# Antibody Fv variants against a Caulobacteraceae carrier domain-containing protein

The target is a carrier domain-containing protein from Caulobacteraceae bacterium.

Target sequence: MDGACPQRAPGERIGGMVAELLAKKGLPPVERDQNLRDAGLASLDIVHLMLAVEDDFGLVVPQDRMTPEAFRSIAAIEALVASLA

Starting Fv, with heavy and light chains each numbered sequentially: VH: EVQLVQSGPEVKKPGASIKVSCRASGYNFATKPMTWVRQAPGQGLEWMGWIEPANGRTNSAQKFQGRVTMTTDTSTSTAYMEVRSLRSDDTAVYYCARPSFSLSSLILRYYWGQGTLVTVSS VL: DIVMTQSPLSLPVTLGQPASISCRSSRGLSEDEAGALFNWFQQRPGQSPRRLIHNVSNRDSGVPDRFSGSGSRTDFTLKISRVEAEDVGVYYCMQLRFGIWTFGQGTKVEIK

Predicted structure:
Amino acid sequence: MDGACPQRAPGERIGGMVAELLAKKGLPPVERDQNLRDAGLASLDIVHLMLAVEDDFGLVVPQDRMTPEAFRSIAAIEALVASLA
Amino acid sequence: EVQLVQSGPEVKKPGASIKVSCRASGYNFATKPMTWVRQAPGQGLEWMGWIEPANGRTNSAQKFQGRVTMTTDTSTSTAYMEVRSLRSDDTAVYYCARPSFSLSSLILRYYWGQGTLVTVSS
Amino acid sequence: DIVMTQSPLSLPVTLGQPASISCRSSRGLSEDEAGALFNWFQQRPGQSPRRLIHNVSNRDSGVPDRFSGSGSRTDFTLKISRVEAEDVGVYYCMQLRFGIWTFGQGTKVEIK
């Protein structure tokens, strides 16, 4: 069945979003703990990533959780999503 | 195509409650938050709150806290918004709406229901 | 809490003349945030709001080129180069932050 894998792990889904943004900018892939800004994602890319994460997980990130540290890496975003689920 | 279809207009007396429904189609309802916005006659648009269907988490504007309950029924892809202890200044058109974002377009889109007029009068 | 303040609130305009609507945000938006989160909506009488401008200055599909948006940080402007009868309605600036939809008070455009 084509739909046999509808539930990708949160880290894989986030990694996919980050990979898509990196590819759009012609940037190399990142490690799970790698700092996304250091990898070349600009502040607008991080805003887009936040919107994509909210849309994909069906979550609203509250103001007190919307920090640069929460979006610093794939691992940090995964922890954020886990804490909000 | 995303569609949000709301329940029909209602007339209520002060002190009553109203529950407005918003039936969604064209996307995975269970995985997308729903936002409620209202507009009193001749007035501007006012955000009321949102609900996450997956976990039931909500947030509402301070002026509505204690009077507004938002719920969903994922089996019917329907969101509900209830206002209790109605006052005449709750007369408004109530909208459900949702944002949508994709990395392919990088554009945040907004889908709106057609609105539900609720008239509160003695 | 973010407050969006529009000016003017009422804008009677002669057909064919320009219209300009200002919106000030109490919290500045970085250029990148504005480019993702700031919008102008039009609401014709009896209709749901529809977006005209996304990302500060980008017209939505089907929006006539007489509409243009500009601005940065705290100050944003919507312009209609020549008002037509179909432009009657209320115009709102709007931003989305932390799940909260913040609207300006609205500017009612009408033909005088």

Every structure and binding outcome here is a computed prediction, not a measurement.

## 1. Heavy P33V + light R97H

What heavy P33V + light R97H does to predicted binding is strengthen it. In CDR-H1, Val33 keeps proline's contacts with target Gly58 and Val60 and adds Leu59, a suitable neighbor for a small hydrophobic side chain. In CDR-L3, His97 grazes target Gln63, where arginine had no stable contact. Elsewhere, the heavy Ser104 backbone gains a hydrogen bond to target Glu20, and light Phe98 reaches target Pro62. Neither mutation can be credited alone, and both carry forward in the new parent.

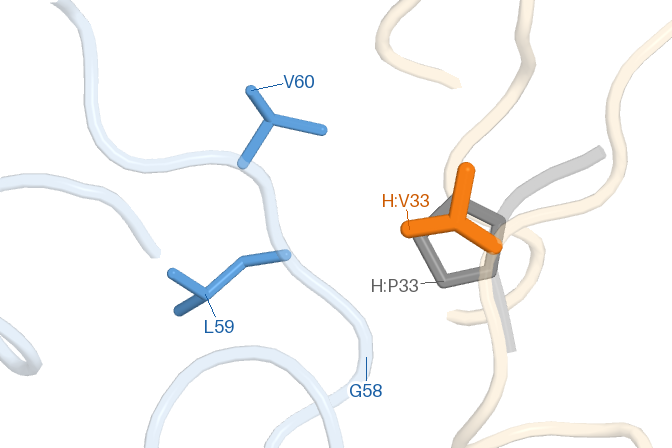
Heavy P33V beside target Gly58, Leu59 and Val60, with the old side chain gray, the new one orange and the target's residues blue. The close-ups each come from a single predicted structure, whose polar contacts are dashed; the text follows the consensus of the predictions, so the two can differ.

## 2. Heavy F101L + L103V

Carrying heavy F101L + L103V, the Fv is predicted to bind far more weakly than the parent. Both positions lie in CDR-H3. Phe101 rests against target His48, Leu51 and Ala52, with its backbone hydrogen-bonded to Asp55, while heavy Leu103 covers target Met17, Glu20, Leu21, His48 and Ala52. The variant cannot be placed reliably, perhaps because two smaller side chains underfill this helical surface.

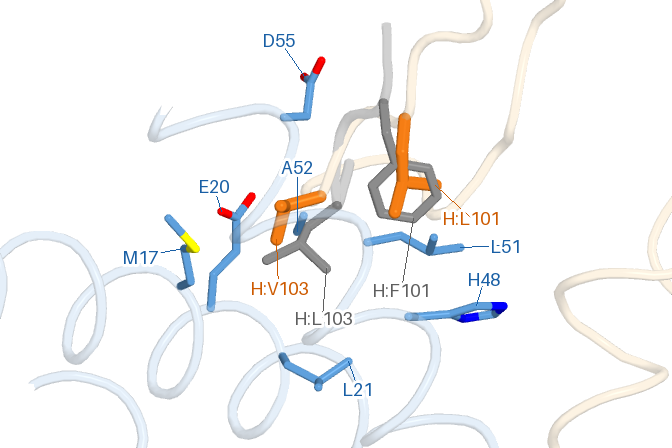
Heavy F101L + L103V with target Met17, Glu20, Leu21, His48, Leu51, Ala52 and Asp55.

## 3. Heavy L106M + light F98N

Per the model, binding after heavy L106M + light F98N moves downward from the parent. In CDR-H3, Met106 preserves leucine's contacts with target Lys24 and His48. In CDR-L3, Asn98 keeps target Gln63 and hydrogen-bonds to the Val61 backbone, but gives up the ring's contacts with Pro62 and Met66. Heavy Ser104 also loses its bond to target Glu20. The new polar bond probably does not repay the lost hydrophobic contact.

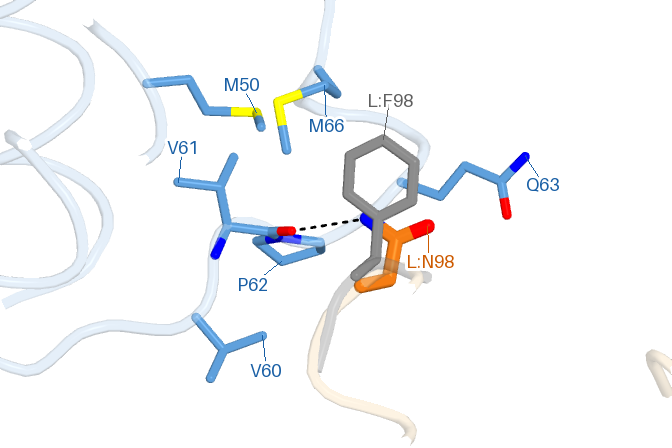
Light F98N near target Val61, Pro62, Gln63 and Met66.

## 4. Heavy F101G + S104N

Heavy F101G + S104N is expected to weaken binding greatly, and no dependable pose emerges. Glycine removes the ring that lies against target His48, Leu51 and Ala52, and may loosen the loop. Heavy Ser104 bonds to target Glu20 and Lys24 through its backbone, which asparagine could in principle still do, so the missing ring is the likelier cause.

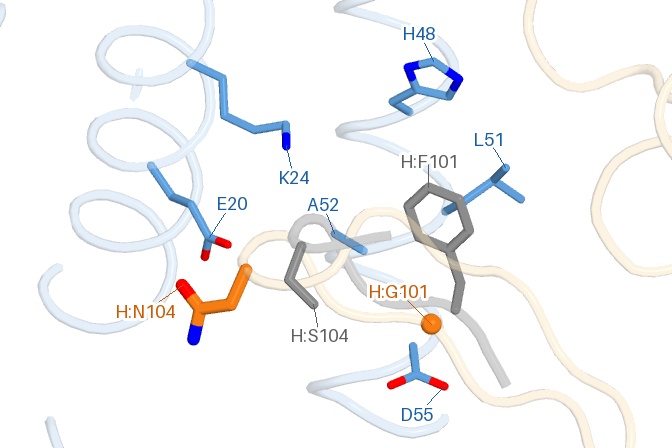
Heavy F101G + S104N laid onto the parent's pose, with target Glu20, Lys24, His48, Leu51, Ala52 and Asp55.

## 5. Heavy F101L + light G99R

With heavy F101L + light G99R, the Fv is probably a much weaker binder than the parent. Its position on the target is uncertain. Leucine again replaces the ring facing target His48, Leu51 and Ala52. In CDR-L3, Gly99 only brushes target Val60, and a large, charged arginine may fit poorly beside that hydrophobic residue.

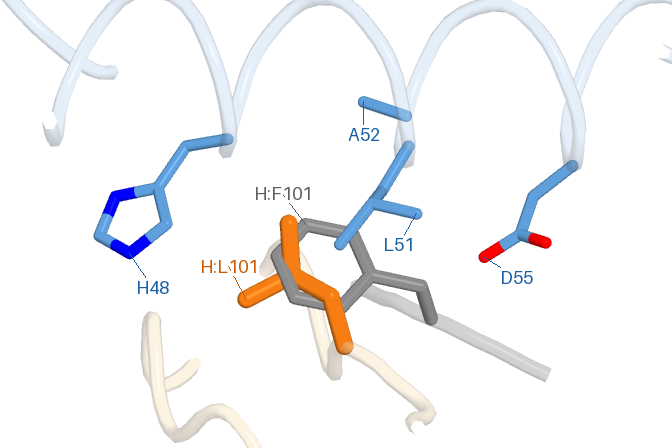
Heavy F101L with target His48, Leu51, Ala52 and Asp55.

## 6. Heavy L103T + light G99P

Modelled binding after heavy L103T + light G99P drops far below the parent's. The model finds no convincing complex even though heavy Phe101 is intact. Threonine may be too short to span target Met17, Glu20, Leu21, His48 and Ala52 as leucine does. Proline could also distort CDR-L3 near target Val60 by restricting a backbone that glycine leaves free.

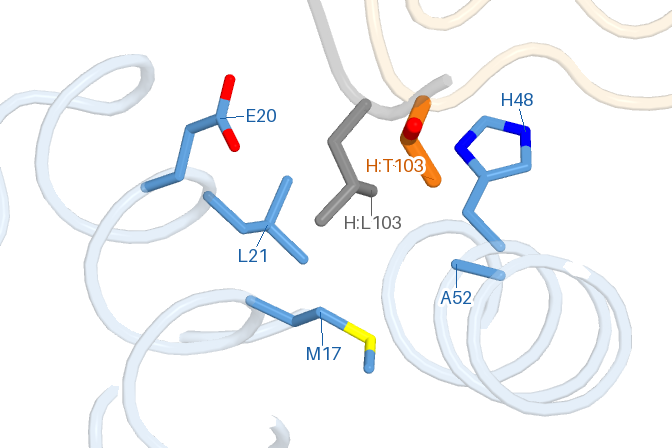
Heavy L103T with target Met17, Glu20, Leu21, His48 and Ala52.

## 7. Heavy T31S + V33T

Heavy T31S + V33T leaves predicted binding about as it is. The CDR-H1 hydrogen bond from position 31 to target Gly58 joins two backbones and survives the change to serine. Thr33 resembles valine in shape but meets target Gly58, Leu59 and Val60 more lightly, so close hydrophobic contact here seems dispensable. The parent stays.

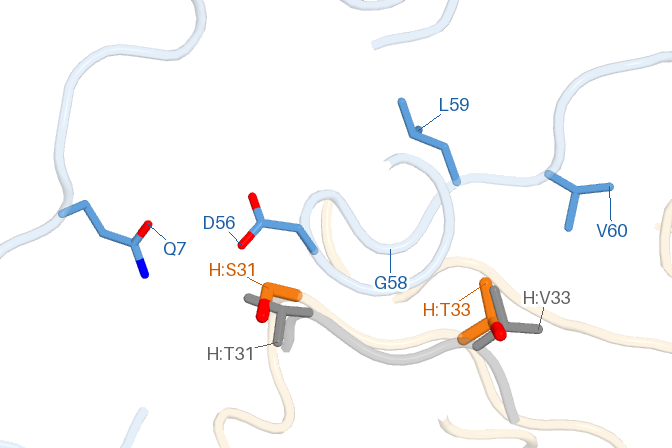
Heavy T31S + V33T beside target Gly58, Leu59 and Val60.

## 8. Heavy F101L + L106R

Carrying heavy F101L + L106R, the Fv is expected to be a far weaker binder than the parent. Leu101 retains target Leu51 and Ala52 but loses His48 and the backbone bond to Asp55. Heavy Arg106 keeps leucine's contacts with target Lys24 and His48 and forms a salt bridge with Asp45, while bringing its positive charge close to that of Lys24. Repulsion and the poorer fit at heavy 101 may both outweigh the bridge.

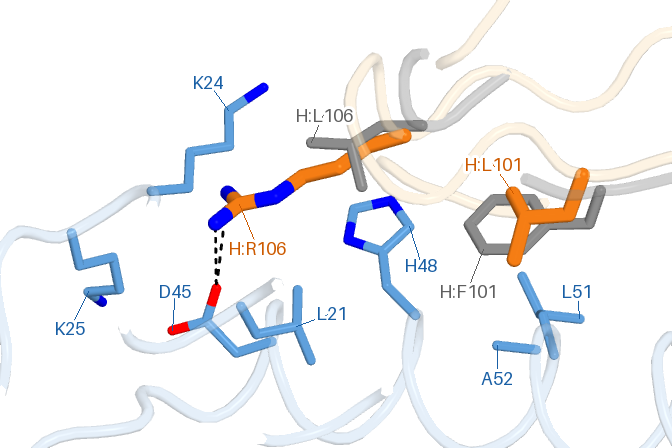
Heavy F101L + L106R with target Lys24, Asp45, His48, Leu51 and Ala52.

## 9. Heavy F101A + L106Y

Per the model, binding after heavy F101A + L106Y falls steeply. Ala101 touches target Leu51 and Asp55 but loses His48, Ala52 and the backbone bond. Heavy Tyr106 adds target Leu21 and Leu44 to Lys24 and His48, and hydrogen-bonds to Asp45. Heavy Arg98 gains a salt bridge with target Asp55, and light Ala36 gains target Val47 and His48, while heavy Leu103 loses target Glu20. These many additions apparently cannot replace Phe101.

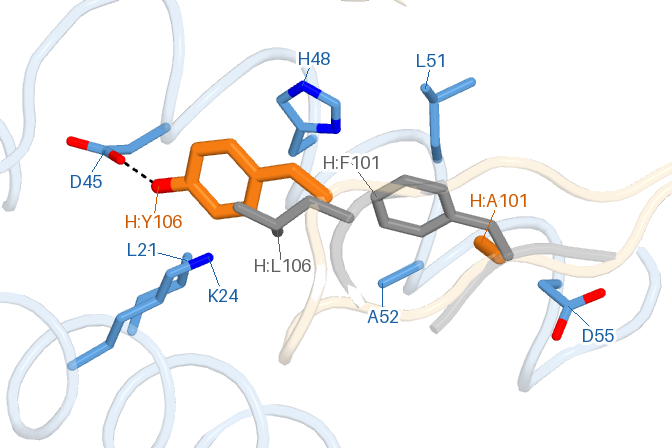
Heavy F101A + L106Y with target Leu21, Lys24, Asp45, His48, Leu51, Ala52 and Asp55.

## 10. Heavy S104E + L106G

What heavy S104E + L106G does to computed binding is weaken it severely, leaving no trustworthy pose. Glutamate puts a negative charge where the Ser104 backbone bonds to target Glu20 and Lys24, and may be repelled by the former. Glycine removes the side chain that rests on target Lys24 and His48. Either could unseat CDR-H3.

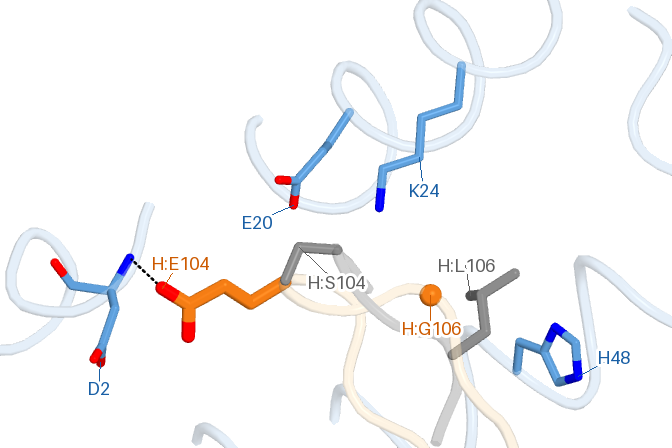
Heavy S104E + L106G with target Glu20, Lys24 and His48.

## 11. Heavy N55F + light H97S

With heavy N55F + light H97S, the Fv is predicted to be a stronger binder than the parent. In CDR-H2, Asn55 only skims target Leu84 and Ala85, whereas Phe55 settles against Leu59 and Ala85, nonpolar partners suited to a ring. Light Ser97 gives up histidine's faint contact with target Gln63.

Elsewhere, heavy Arg57 gains a hydrogen bond to the target Leu84 backbone, light Phe98 trades target Pro62 for Leu51 and Glu54, and heavy Ser104 loses its bonds to target Glu20 and Lys24. The new ring is a plausible source of the gain, though it is not isolated. This variant becomes the parent.

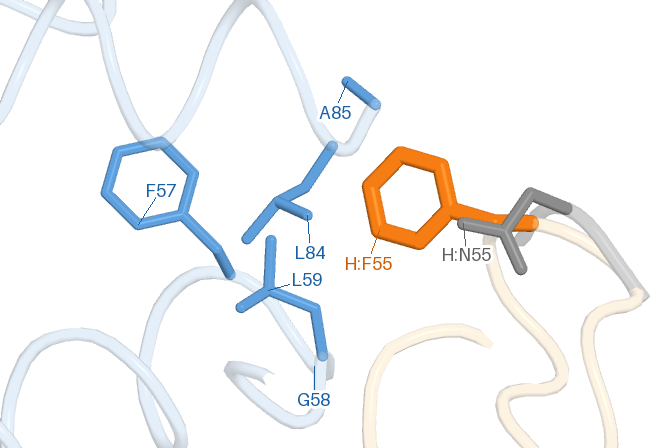
Heavy N55F near target Leu59, Leu84 and Ala85.

## 12. Heavy F55N + L106G

Modelled binding after heavy F55N + L106G moves sharply downward, and the pose becomes unreliable. The reversion removes the ring from target Leu59 and Ala85, while glycine strips the contact with Lys24 and His48. Earlier parents dock with heavy Asn55, so suspicion falls mainly on Gly106.

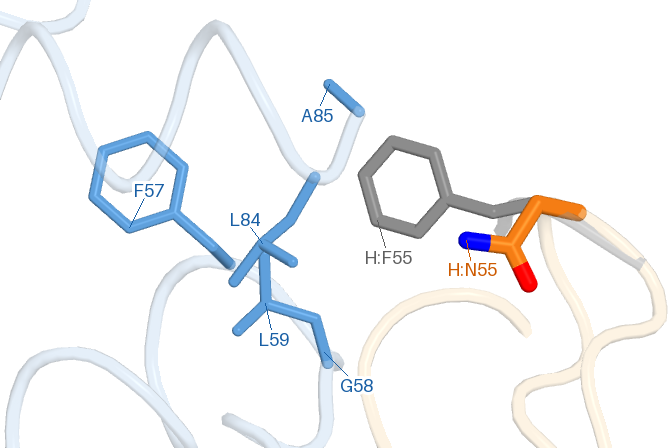
Heavy F55N laid onto the parent's pose, near target Leu59, Leu84 and Ala85.

## 13. Heavy L106G + light A36S

Heavy L106G + light A36S greatly weakens predicted binding, again without a settled pose. In CDR-L1, Ala36 lies at the margin of target Leu44, Val47 and Leu51, and serine adds only a hydroxyl. Three different pairings with heavy L106G now end alike, suggesting that CDR-H3 needs a side chain against target Lys24 and His48, a less flexible backbone, or both.

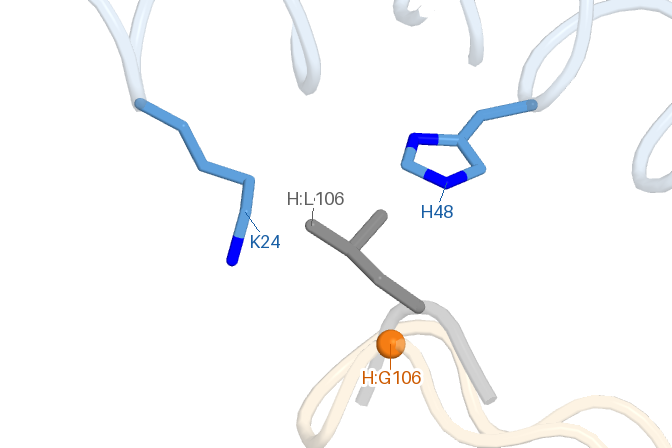
Heavy L106G laid onto the parent's pose, with target Lys24 and His48.

## 14. Light A36M + L37I

Carrying light A36M + L37I, the Fv is expected to bind more weakly than the parent. Met36 loses alanine's slight contacts with target Leu44, Val47 and Leu51, and Ile37 fails to keep leucine's contact with Leu51. Light Asp32 also leaves target Ser43. Both new residues are hydrophobic, so the problem is probably shape, with added bulk or altered branching displacing CDR-L1.

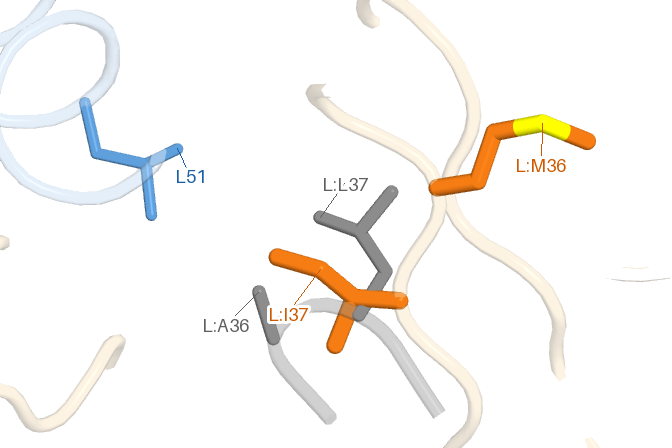
Light A36M + L37I near target Leu51, with the parent laid onto the variant's pose.

## 15. Heavy W50A + A54F

Per the model, binding after heavy W50A + A54F declines. In CDR-H2, Trp50 lies against target Val60, which alanine scarcely reaches. Heavy Phe54 finds no lasting partner, although alanine there grazes target Phe57 and Gly58. Heavy Leu106 also loses target Lys24. The variant seems to exchange a useful ring for an idle one.

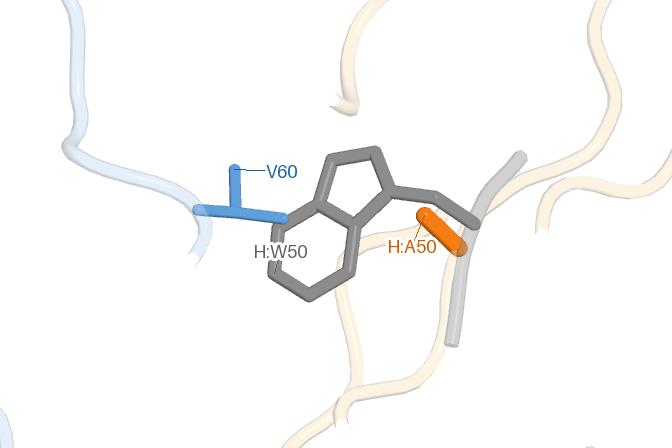
Heavy W50A beside target Val60.

## 16. Heavy L103F + L106F

What heavy L103F + L106F does to predicted binding is weaken it greatly. Phe103 keeps target Met17, Glu20, Leu21 and Ala52 but loses His48, while Phe106 adds Leu21 to Lys24 and His48. Heavy Phe101 loses its backbone bond to target Asp55, light Asp32 loses target Leu44, and light Phe98 trades target Leu51 for Met66. Two extra rings may crowd CDR-H3 and shift the Fv.

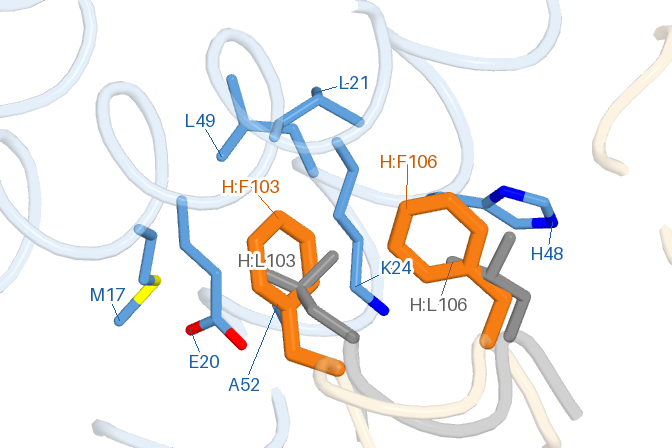
Heavy L103F + L106F with target Met17, Glu20, Leu21, Lys24, His48 and Ala52.

## 17. Heavy F101W + L103V

With heavy F101W + L103V, the Fv is probably a far weaker binder than the parent. Trp101 retains target His48, Leu51, Ala52 and the backbone bond to Asp55, and also lies against Asp55. Heavy Val103 keeps target Met17, Glu20 and Leu21 but no longer reaches His48 or Ala52. Valine's short reach may matter, though these contacts alone do not explain so large a drop.

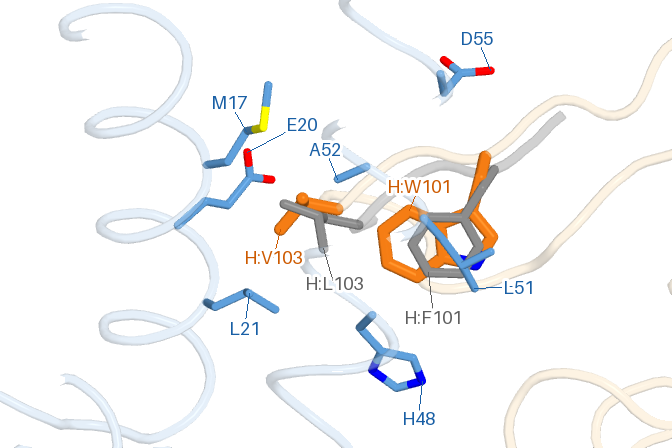
Heavy F101W + L103V with target Met17, Glu20, Leu21, His48, Leu51, Ala52 and Asp55.

## 18. Heavy P99R + L103R

Modelled binding after heavy P99R + L103R moves upward from the parent. In CDR-H3, Pro99 only brushes target Asp55, whereas Arg99 forms a salt bridge with Glu54. Heavy Arg103 gives up target Leu21 and His48 but keeps Met17 and Ala52, forms a salt bridge with Glu20, and bonds through its backbone to Lys24.

Heavy Phe101 adds contact with target Asp55, heavy Ser104 regains its bond to target Lys24, and heavy Leu106 takes over target Leu21. Light Phe98 leaves target Leu51, Glu54 and Asp55. Arginine's long aliphatic stem and charged tip plausibly suit this mixed nonpolar and acidic surface, though the two mutations cannot be separated. Both are kept.

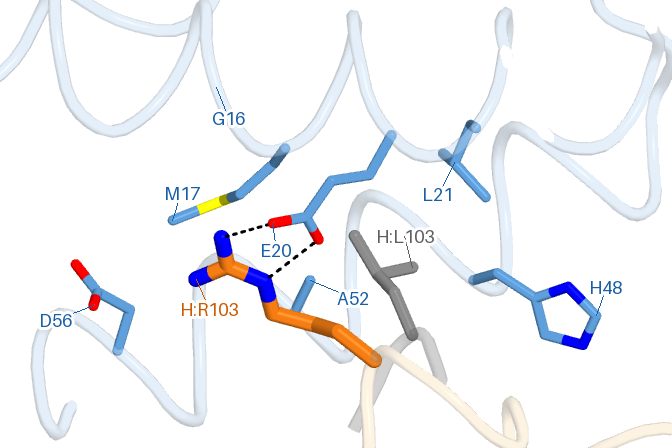
Heavy L103R with target Met17, Glu20, Leu21, His48 and Ala52.

## The resulting design and what the target favors

Variant 18 is the best overall, with a confidently modelled interface and far stronger predicted binding than the start. It carries heavy P33V + N55F + P99R + L103R and light R97S.

Final sequence: VH: EVQLVQSGPEVKKPGASIKVSCRASGYNFATKVMTWVRQAPGQGLEWMGWIEPAFGRTNSAQKFQGRVTMTTDTSTSTAYMEVRSLRSDDTAVYYCARRSFSRSSLILRYYWGQGTLVTVSS VL: DIVMTQSPLSLPVTLGQPASISCRSSRGLSEDEAGALFNWFQQRPGQSPRRLIHNVSNRDSGVPDRFSGSGSRTDFTLKISRVEAEDVGVYYCMQLSFGIWTFGQGTKVEIK

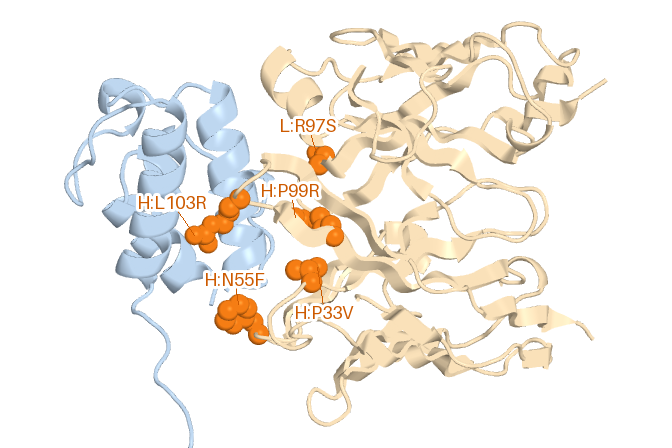
The whole final complex, with the target pale blue, the binder pale orange and side chains that differ from the start as orange spheres.

The predictions favor an interface centered on CDR-H3, although every inference comes from paired mutations. Heavy Phe101 covers target His48, Leu51 and Ala52, with its backbone bonded to Asp55. Heavy 103 appears to need a side chain that is both long and flexible, with leucine serviceable and arginine also pairing with target Glu20. Heavy Arg99 complements target Glu54, and heavy Leu106 suits target Leu21, Lys24 and His48.

Around that center, the predictions favor heavy Trp50 against target Val60, heavy Phe55 against target Leu59 and Ala85, light Leu37 against target Leu51, and light Phe98 against target Pro62, Gln63 and Met66. Heavy Lys32, Glu52 and Arg57 supply hydrogen bonds to the backbone of target Asp55, Val60 and Leu84, respectively. Heavy 31 accepts threonine or serine, and heavy 33 valine or threonine.

The predictions argue against replacing heavy Phe101, particularly with anything smaller, against valine, threonine or phenylalanine at heavy 103, and against glycine at heavy 106. They also discourage reshaping light 36 and 37 or trading established aromatic contacts for new polar bonds.